# Nanobody variants against a Desulfovibrionales polyphenol oxidase

The target is a polyphenol oxidase from Desulfovibrionales, possibly a single domain of it.

Target sequence: MALNGIEFAFPGISHVRCFFQSRLGGESTGAFMSSNISLDVGDNPKHVVYNRIRLQKELGIQSWCELKQVHDDTLVFDPPETPAGEPAKLEADGSATDKISKALVIKTADCQPILLAHKSGKYIAALHVGWRGNRIAFPVSGVRNFCKQYGIKPVDVLAVRGPSLGPAEAQFVNFEHEWGVEWADWFSRKTNTMNLWQLTKHQLHLAGLPEEQIFGLDLCTKTLEDEFYSYRRDKVTGRQAAVIWIEQEL

Starting nanobody, numbered sequentially along the chain: QVKLQESGGGLVQPGESLTLSCAVSVRFFIAYLMGWYRQAPGKQREMVASITHDGRANYLDSVKGRFTVSRDNTKNTVKLQMNSLKPEDTAIYYCNAIELYLADKPQYWGQGTQVTVSS

Backbone model:
Amino acid sequence: MALNGIEFAFPGISHVRCFFQSRLGGESTGAFMSSNISLDVGDNPKHVVYNRIRLQKELGIQSWCELKQVHDDTLVFDPPETPAGEPAKLEADGSATDKISKALVIKTADCQPILLAHKSGKYIAALHVGWRGNRIAFPVSGVRNFCKQYGIKPVDVLAVRGPSLGPAEAQFVNFEHEWGVEWADWFSRKTNTMNLWQLTKHQLHLAGLPEEQIFGLDLCTKTLEDEFYSYRRDKVTGRQAAVIWIEQEL
Amino acid sequence: QVKLQESGGGLVQPGESLTLSCAVSVRFFIAYLMGWYRQAPGKQREMVASITHDGRANYLDSVKGRFTVSRDNTKNTVKLQMNSLKPEDTAIYYCNAIELYLADKPQYWGQGTQVTVSS
């Protein structure tokens, strides 16, 4: 069966799997219709457990590692696996691992999920980057700390940014307070919008990734309401998963 | 399986209009770059128009201003509105889809629909 989401493949490292979940194909109802995987948004926990287990089975993984995302710049290594019936407790906005079959998850409804892999296929990371994460340059510090932990170089890191709030929809009505003039190259005064996708690409490049190793799914979560949850569209809504793992070779 | 089926071809007089349609059977249509190509007898297949999921379109210079490509992401359809048709527009028109996020970016083609503009 076709999966209810979008698979991405980094060139040359097919054993690193990347998957961006859509909102389709689950048991959730109402505002959470239908494949919400978050226990922290007010959905029925039985539906969330079903949605988590179904997705894990469809991906061929036994479990995964979630974070209690707090919109900061903390990267943790080898986070604990999250039982399907429990919310994540470890506060962080990124995780990394060198373990085969250890799936890392970022939960989103507009924030940017950034999946990282070393070109060897041996080291992976996942970053949760909202606009506050961009403002504190988490794509830079996250890459730097990932590379320091494993003794690898940013020039050998590939990144993909998943579905998130697009440049036509990322409005900031108080740009001077929220950002400031040093961010003006990314701001359109005509529409009062920030190009968070290009800003993230810029920050990953500043961290040392070659531009040709920075990929993006240019899919706006707010505009694509049939496919994705969006907090900017609906204040009560679900979360989709972005998942990365190193698949075991047979 | 990705399947593309064109319709709307036919025989018309110069200056008239036609609308081509392509029905696309895929799960996540928004992950595809859609387009129209054409091939006249003895000539190479050429891109006529392409369109991203969010409506950004590109056109062959000779059709710009006369042809309009559009897509409906809820119905998984792509349309080519062809206005002010000329005899040189006579060709088989093919719907094309590119799966953007797989490494090899596979392409899929319809069977084609004939457009003939009488001289």
């Amino acid at each position: 069966m076709a999966l209810n989401g979008i698979e991405f493949a980094f060139p040359g490292i097919s054993h690193v799997r990347c998957f961006f979940q859509s909102r389709l194909g689950g048991e959730s109802t109402g505002a959470f219709m239908s494949s919400n995987i978050s226990l922290d948004v007010g959905d029925n926990p039985k539906h969330v457990v079903y949605n988590r287990i179904r997705l894990q089975k469809e991906l061929g993984i036994q479990s995964w590692c979630e974070l209690k995302q707090v919109h900061d710049d903390t990267l943790v290594f080898d986070p604990p696996e999250t039982p399907a019936g429990e919310p994540a407790k470890l506060e962080a906005d990124g995780s990394a691992t060198d373990k085969i079959s250890k799936a890392l998850v970022i939960k989103t409804a507009d924030c940017q999920p950034i999946l990282l892999a070393h070109k060897s296929g041996k080291y992976i990371a996942a970053l949760h980057v909202g606009w506050r994460g961009n403002r504190i340059a988490f794509p830079v510090s996250g890459v730097r700390n990932f590379c320091k932990q494993y003794g690898i170089k940013p020039v050998d890191v590939l990144a993909v940014r998943g579905p998130s709030l697009g440049p036509a929809e990322a409005q900031f009505v108080n740009f001077e307070h929220e950002w400031g003039v040093e961010w003006a190259d990314w701001f359109s005064r005509k529409t009062n919008t920030m190009n968070l996708w290009q800003l993230t690409k810029h920050q990953l490049h500043l961290a040392g990734l070659p531009e040709e190793q920075i990929f993006g799914l240019d899919l706006c979560t707010k505009t694509l309401e049939d496919e994705f949850y969006s907090y900017r569209r609906d204040k009560v809504t679900g979360r989709q998963a972005a998942v990365i793992w190193i698949e075991q070779e047979l | 399986q990705v399947k593309l089926q064109e319709s709307g071809g036919g025989l018309v007089q110069p200056g008239e209009s036609l609308t081509l349609s392509c029905a696309v059977s895929v799960r996540f249509f928004i992950a595809y770059l859609m387009g129209w190509y054409r091939q006249a007898p003895g000539k190479q297949r050429e891109m006529v128009a392409s369109i991203t999921h969010d409506g950004r379109a590109n056109y062959l210079d000779s059709v710009k201003g006369r042809f309009t490509v559009s897509r409906d992401n809820t119905k998984n359809t792509v349309k080519l509105q062809m206005n002010s048709l000329k005899p040189e527009d006579t060709a088989i028109y093919y719907c094309n889809a590119i799966e953007l996020y797989l490494a090899d970016k596979p392409q899929y083609w319809g069977q084609g629909t004939q457009v003939t503009v009488s001289s």

All structures, and every gain or loss in binding described here, are computed estimates rather than measurements.

## 1. Isoleucine 30 to tryptophan

Mutating isoleucine 30 to tryptophan is predicted to be severely detrimental. In the starting design, which is the first reference, Ile30 in CDR1 rests against the target's loop residues Leu219, Leu224 and Glu227. A branched aliphatic side chain suits the two leucines, and the much larger, rigid indole may not fit among them. The variant cannot be placed reliably on the target, so its own contacts are unknown.

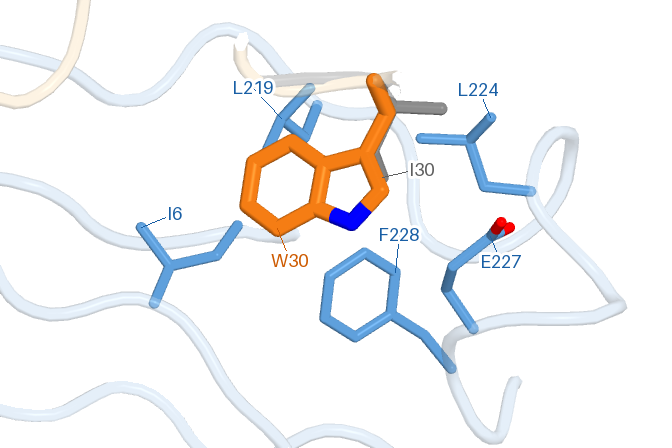
Isoleucine 30 to tryptophan, overlaid on the reference pose near target Leu219, Leu224 and Glu227, with the old side chain gray, the new one orange and target residues blue. Only one of the repeated predictions is pictured each time, with dashes for its possible hydrogen bonds; the description keeps to bonds found in a majority of the models.

## 2. Arginine 27 to methionine, phenylalanine 28 to serine, isoleucine 30 to tyrosine

With these three CDR1 mutations, the predicted association deteriorates sharply, and no dependable binding mode emerges. In the reference, Arg27 hydrogen-bonds to the target's Asn4 and the backbone of Ala2, while Phe28 lies against the target's Asn4, Gly5, Ser22, Leu24 and Glu227. Methionine cannot donate those bonds, serine offers little nonpolar surface, and tyrosine again puts a ring at position 30. Any of these could contribute.

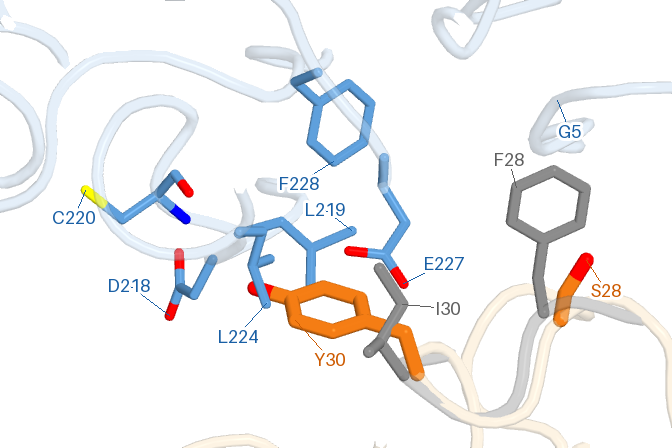
Isoleucine 30 to tyrosine and phenylalanine 28 to serine, overlaid on the reference pose near target Gly5, Leu219, Leu224 and Glu227.

## 3. Phenylalanine 28 to methionine

Relative to the reference, phenylalanine 28 to methionine is expected to bind much better. Met28 keeps the ring's contacts with the target's Gly5, Ser22 and Glu227, gives up Asn4 and Leu24, and reaches Ile6. A flexible, hydrophobic chain may settle against the strand carrying Gly5 and Ile6 more easily than a rigid ring. This variant becomes the reference.

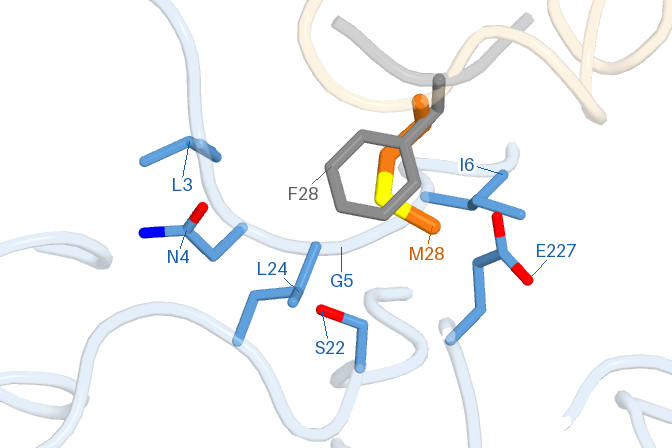
Phenylalanine 28 to methionine, with target Asn4, Gly5, Ile6, Ser22, Leu24 and Glu227.

## 4. Tyrosine 101 to histidine

The computed verdict on tyrosine 101 to histidine is strongly unfavorable. Tyr101 in CDR3 lies against the target's strand residues Ile6 and Leu217, and its backbone hydrogen-bonds to that of the target's Ala9. The variant's placement is uncertain. Histidine could in principle keep the backbone bond, so the likelier problem is that its smaller, more polar ring covers these hydrophobic residues poorly.

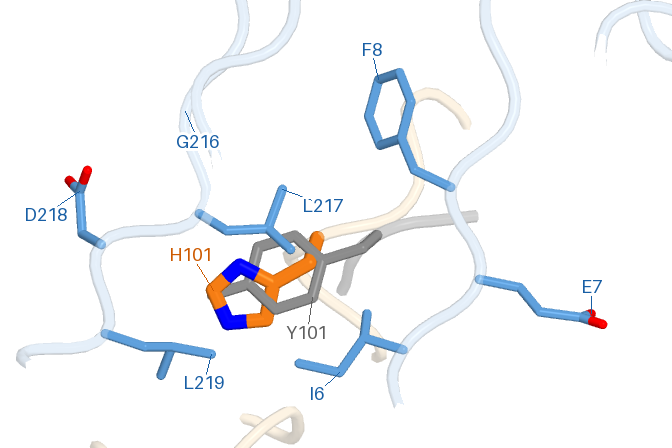
Tyrosine 101 to histidine, with target Ile6, Phe8 and Leu217.

## 5. Histidine 53 to tyrosine

With histidine 53 to tyrosine, the modelled association weakens. His53 in CDR2 touches the target's Leu219 and Leu224. Tyr53 keeps both, adds contact with the target's Asp218, and hydrogen-bonds to the backbones of Asp218 and Cys220. These contacts do not explain the loss, and the reference keeps histidine.

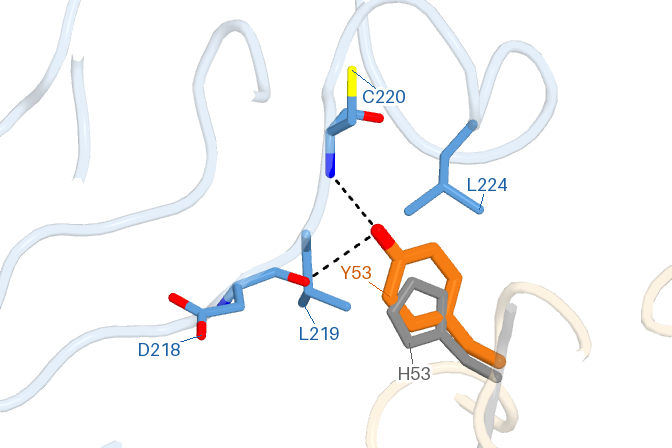
Histidine 53 to tyrosine, with target Asp218, Leu219, Cys220 and Leu224.

## 6. Alanine 103 to valine

Compared with the reference, alanine 103 to valine is predicted to bind worse. Ala103 in CDR3 only grazes the target's Ala9 and Pro11, whereas Val103 makes fuller contact, with Phe10 and Pro11. The added hydrophobic contact brings no benefit, perhaps because a side chain branched so close to the backbone disturbs how CDR3 lies on the target.

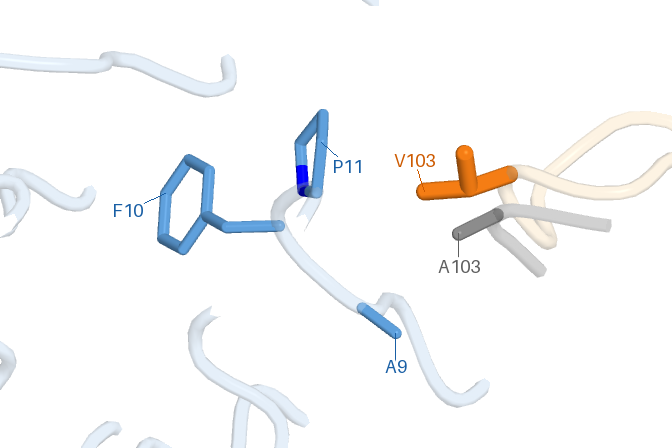
Alanine 103 to valine, with target Ala9, Phe10 and Pro11.

## 7. Alanine 31 to glutamate, tyrosine 101 to glutamate, leucine 102 to isoleucine

This triple mutation is computed to be highly detrimental, and it leaves the nanobody without a credible position on the target. In the reference, Ala31 in CDR1 and Tyr101 both touch the target's Ile6, and Leu102 in CDR3 lies along the target's Glu7. The glutamates would bring negative charge to a hydrophobic patch next to an acidic residue. That is a plausible cause, although the effects of the three mutations cannot be separated.

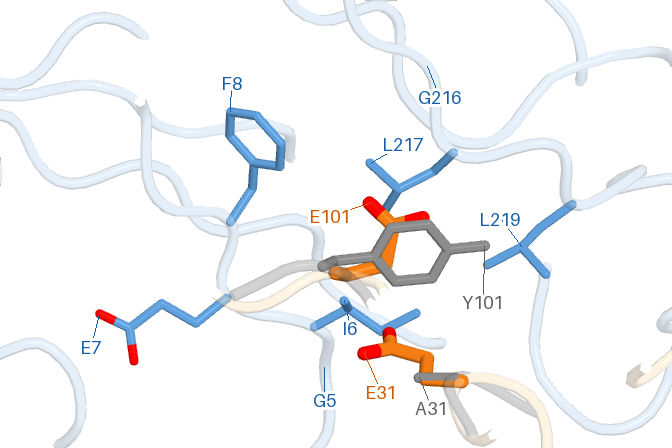
Tyrosine 101 to glutamate and alanine 31 to glutamate, overlaid on the reference pose near target Ile6, Glu7 and Leu217.

## 8. Arginine 27 to leucine, tyrosine 101 to isoleucine, leucine 102 to isoleucine

With these mutations together, predicted binding falls steeply, and the arrangement of the complex is again unresolved. Leucine cannot reproduce the hydrogen bond from Arg27 to the target's Asn4. Isoleucine keeps position 101 hydrophobic but lacks the ring that spans the target's Ile6 and Leu217, and at 102 it changes the shape presented to the target's Glu7. This variant cannot show which change matters most.

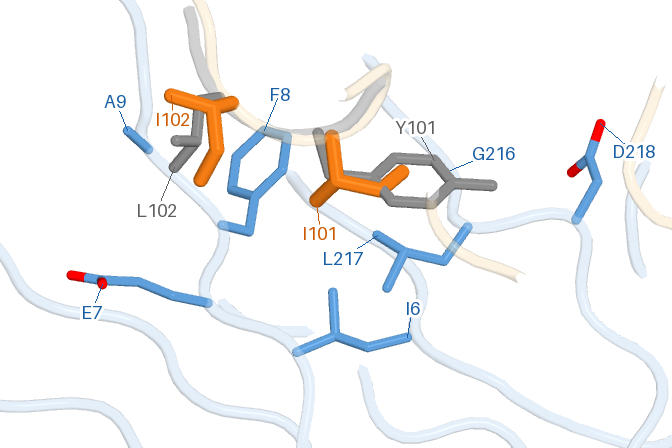
Tyrosine 101 to isoleucine and leucine 102 to isoleucine, overlaid on the reference pose near target Ile6, Glu7, Ala9 and Leu217.

## 9. Alanine 103 to isoleucine

Against the reference, alanine 103 to isoleucine is expected to bind less well. Ile103 presses against the target's Ala9, Phe10 and Pro11, where alanine makes only glancing contact. As with valine, a larger, beta-branched side chain touches more of the target and fares worse, which suggests that its bulk or shape is hard to accommodate here.

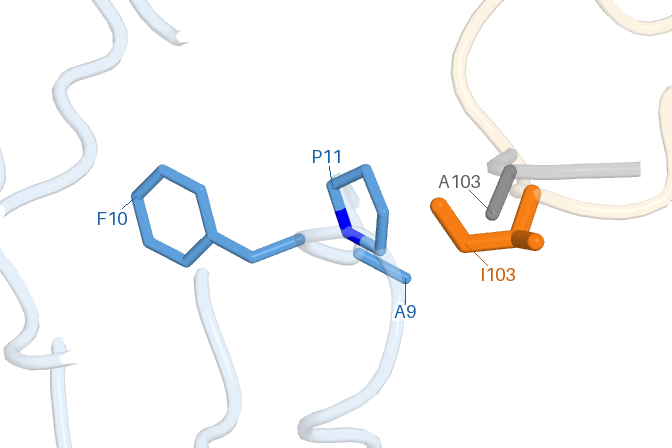
Alanine 103 to isoleucine, with target Ala9, Phe10 and Pro11.

## 10. Isoleucine 30 to methionine

The prediction for isoleucine 30 to methionine is unfavorable. In the current reference, Ile30 contacts the target's Leu219, Leu224, Glu227 and Phe228, and Met30 retains only Leu219 and Glu227. The binder's Met28 also shifts, gaining the target's Asn4 and losing Glu227. Taken with the tryptophan result, this suggests that the site depends on isoleucine's compact, branched shape as well as its hydrophobicity.

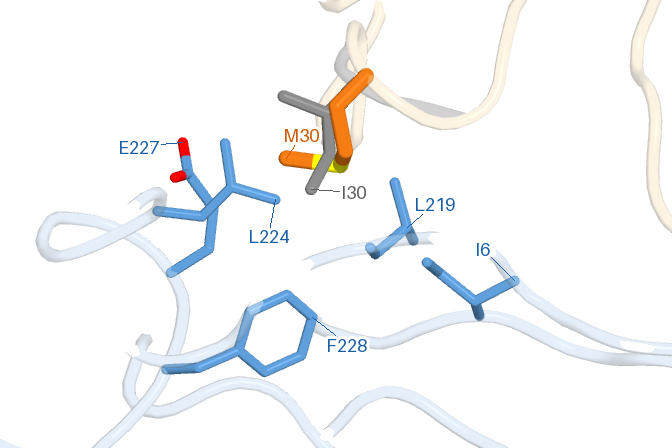
Isoleucine 30 to methionine, with target Leu219, Leu224, Glu227 and Phe228.

## 11. Arginine 56 to serine, glutamate 99 to arginine, leucine 102 to alanine

With this set of mutations, the predicted association improves. Glu99 in CDR3 has no stable contact with the target, whereas Arg99 forms a salt bridge with the target's Glu7. Ala102 only brushes that glutamate, which Leu102 lies against, and position 56 in CDR2 makes no lasting contact as either arginine or serine. The new charge pair is the most plausible source of the gain, but it is not tested alone. All three mutations pass into the new reference.

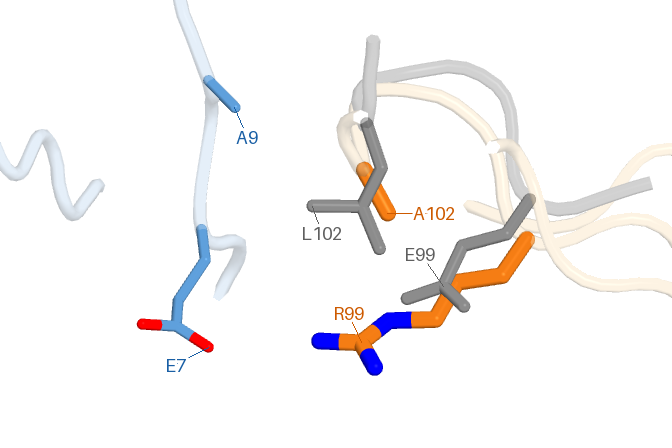
Leucine 102 to alanine and glutamate 99 to arginine, with target Glu7 and Ala9.

## 12. Tyrosine 101 to isoleucine

Relative to the new reference, tyrosine 101 to isoleucine is predicted to bind far worse. Tyr101 still contacts the target's Ile6 and Leu217 and pairs with the backbone of Ala9, whereas the variant has no trustworthy placement. This mutation is therefore damaging even without its partners from variant 8. Since histidine also fares badly, neither hydrophobicity nor a small ring appears sufficient, and the site probably needs a broad aromatic surface.

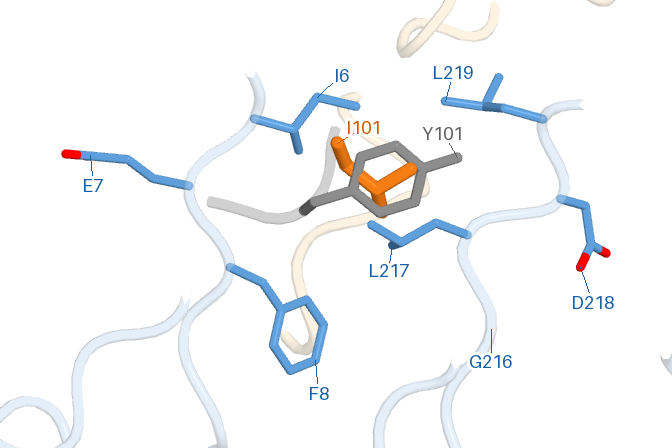
Tyrosine 101 to isoleucine, with target Ile6, Phe8 and Leu217.

## 13. Alanine 31 to methionine

Alanine 31 to methionine comes out as strongly detrimental in the prediction. Ala31 sits against the target's Ile6, but the longer Met31 hardly reaches it, and the binder's Met28 loses contact with the target's Gly5. There may be room for little more than a methyl group here, so that a larger side chain displaces CDR1. Such crowding could also affect the glutamate in variant 7.

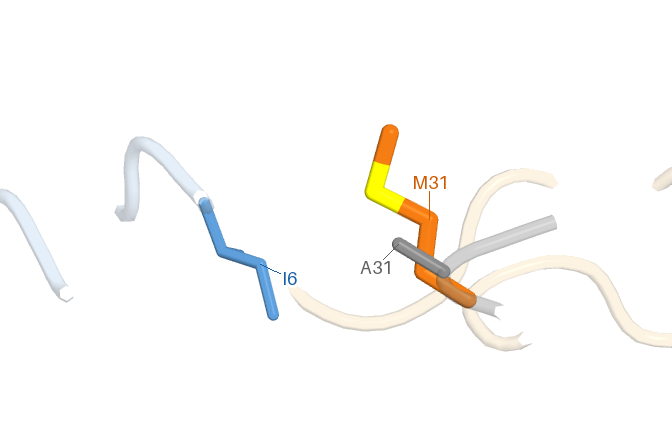
Alanine 31 to methionine, with target Ile6.

## 14. Alanine 102 to leucine

With alanine 102 to leucine, the modelled association strengthens. Restoring leucine turns a marginal contact with the target's Glu7 into a full one, probably along the nonpolar stem of the glutamate, and the binder's Arg99 gains a hydrogen bond to the Glu7 backbone. This suggests that variant 11 improves despite its alanine, through the mutations at 56 or 99. The leucine is kept.

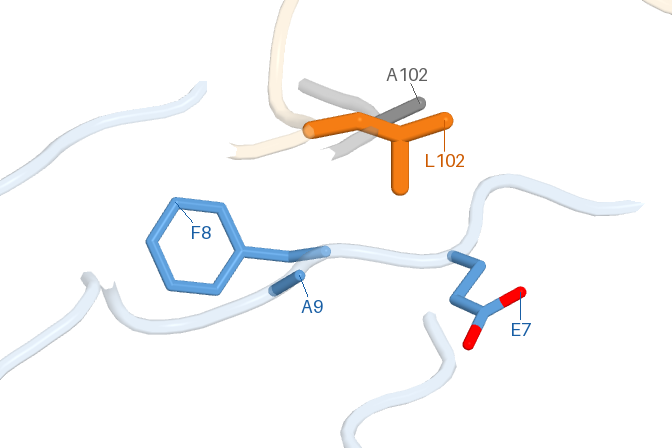
Alanine 102 to leucine, with target Glu7, Phe8 and Ala9.

## What the predictions favor

Variant 14 is the best design overall. It has a confidently modelled interface and is predicted to bind much better than the starting nanobody. Its net mutations are phenylalanine 28 to methionine, arginine 56 to serine and glutamate 99 to arginine.

Final sequence: QVKLQESGGGLVQPGESLTLSCAVSVRMFIAYLMGWYRQAPGKQREMVASITHDGSANYLDSVKGRFTVSRDNTKNTVKLQMNSLKPEDTAIYYCNAIRLYLADKPQYWGQGTQVTVSS

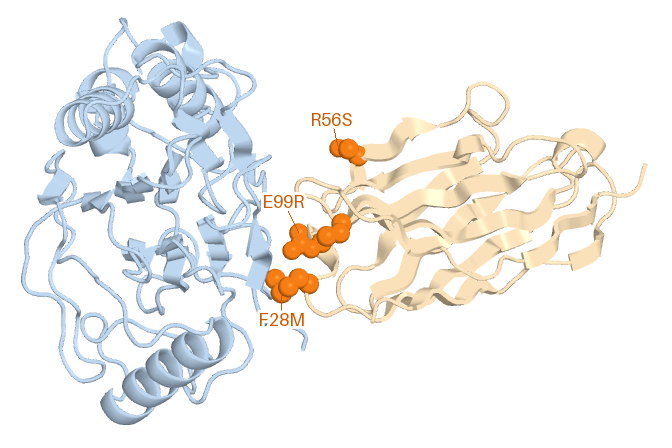
The final complex, with the target pale blue, the binder pale orange and side chains that differ from the start as orange spheres.

The predictions favor a binder that closely fits the target's strand from Gly5 to Phe8 and the nearby surface from Leu217 to Phe228. In CDR1, that means flexible methionine at 28, branched isoleucine at 30 and small alanine at 31. Arg27 hydrogen-bonds to the target's Asn4, though it is never mutated alone. In CDR2, histidine is preferred to tyrosine at 53, beside the target's Leu219 and Leu224.

In CDR3, the predictions favor a large aromatic side chain at 101, where the final design's tyrosine contacts the target's Phe8 and Leu217 and pairs with the backbone of Ala9. Leucine at 102 and arginine at 99 engage the target's Glu7. The final Arg99 contact is a backbone hydrogen bond rather than the earlier salt bridge, and any benefit from it is not separated from that of Ser56.

The changes to avoid, on these predictions, are replacing Tyr101 with a smaller residue, putting tryptophan or methionine at 30, enlarging Ala31, and adding branched bulk at 103. Positions 53 and 103 show that more contacts can accompany weaker predicted binding.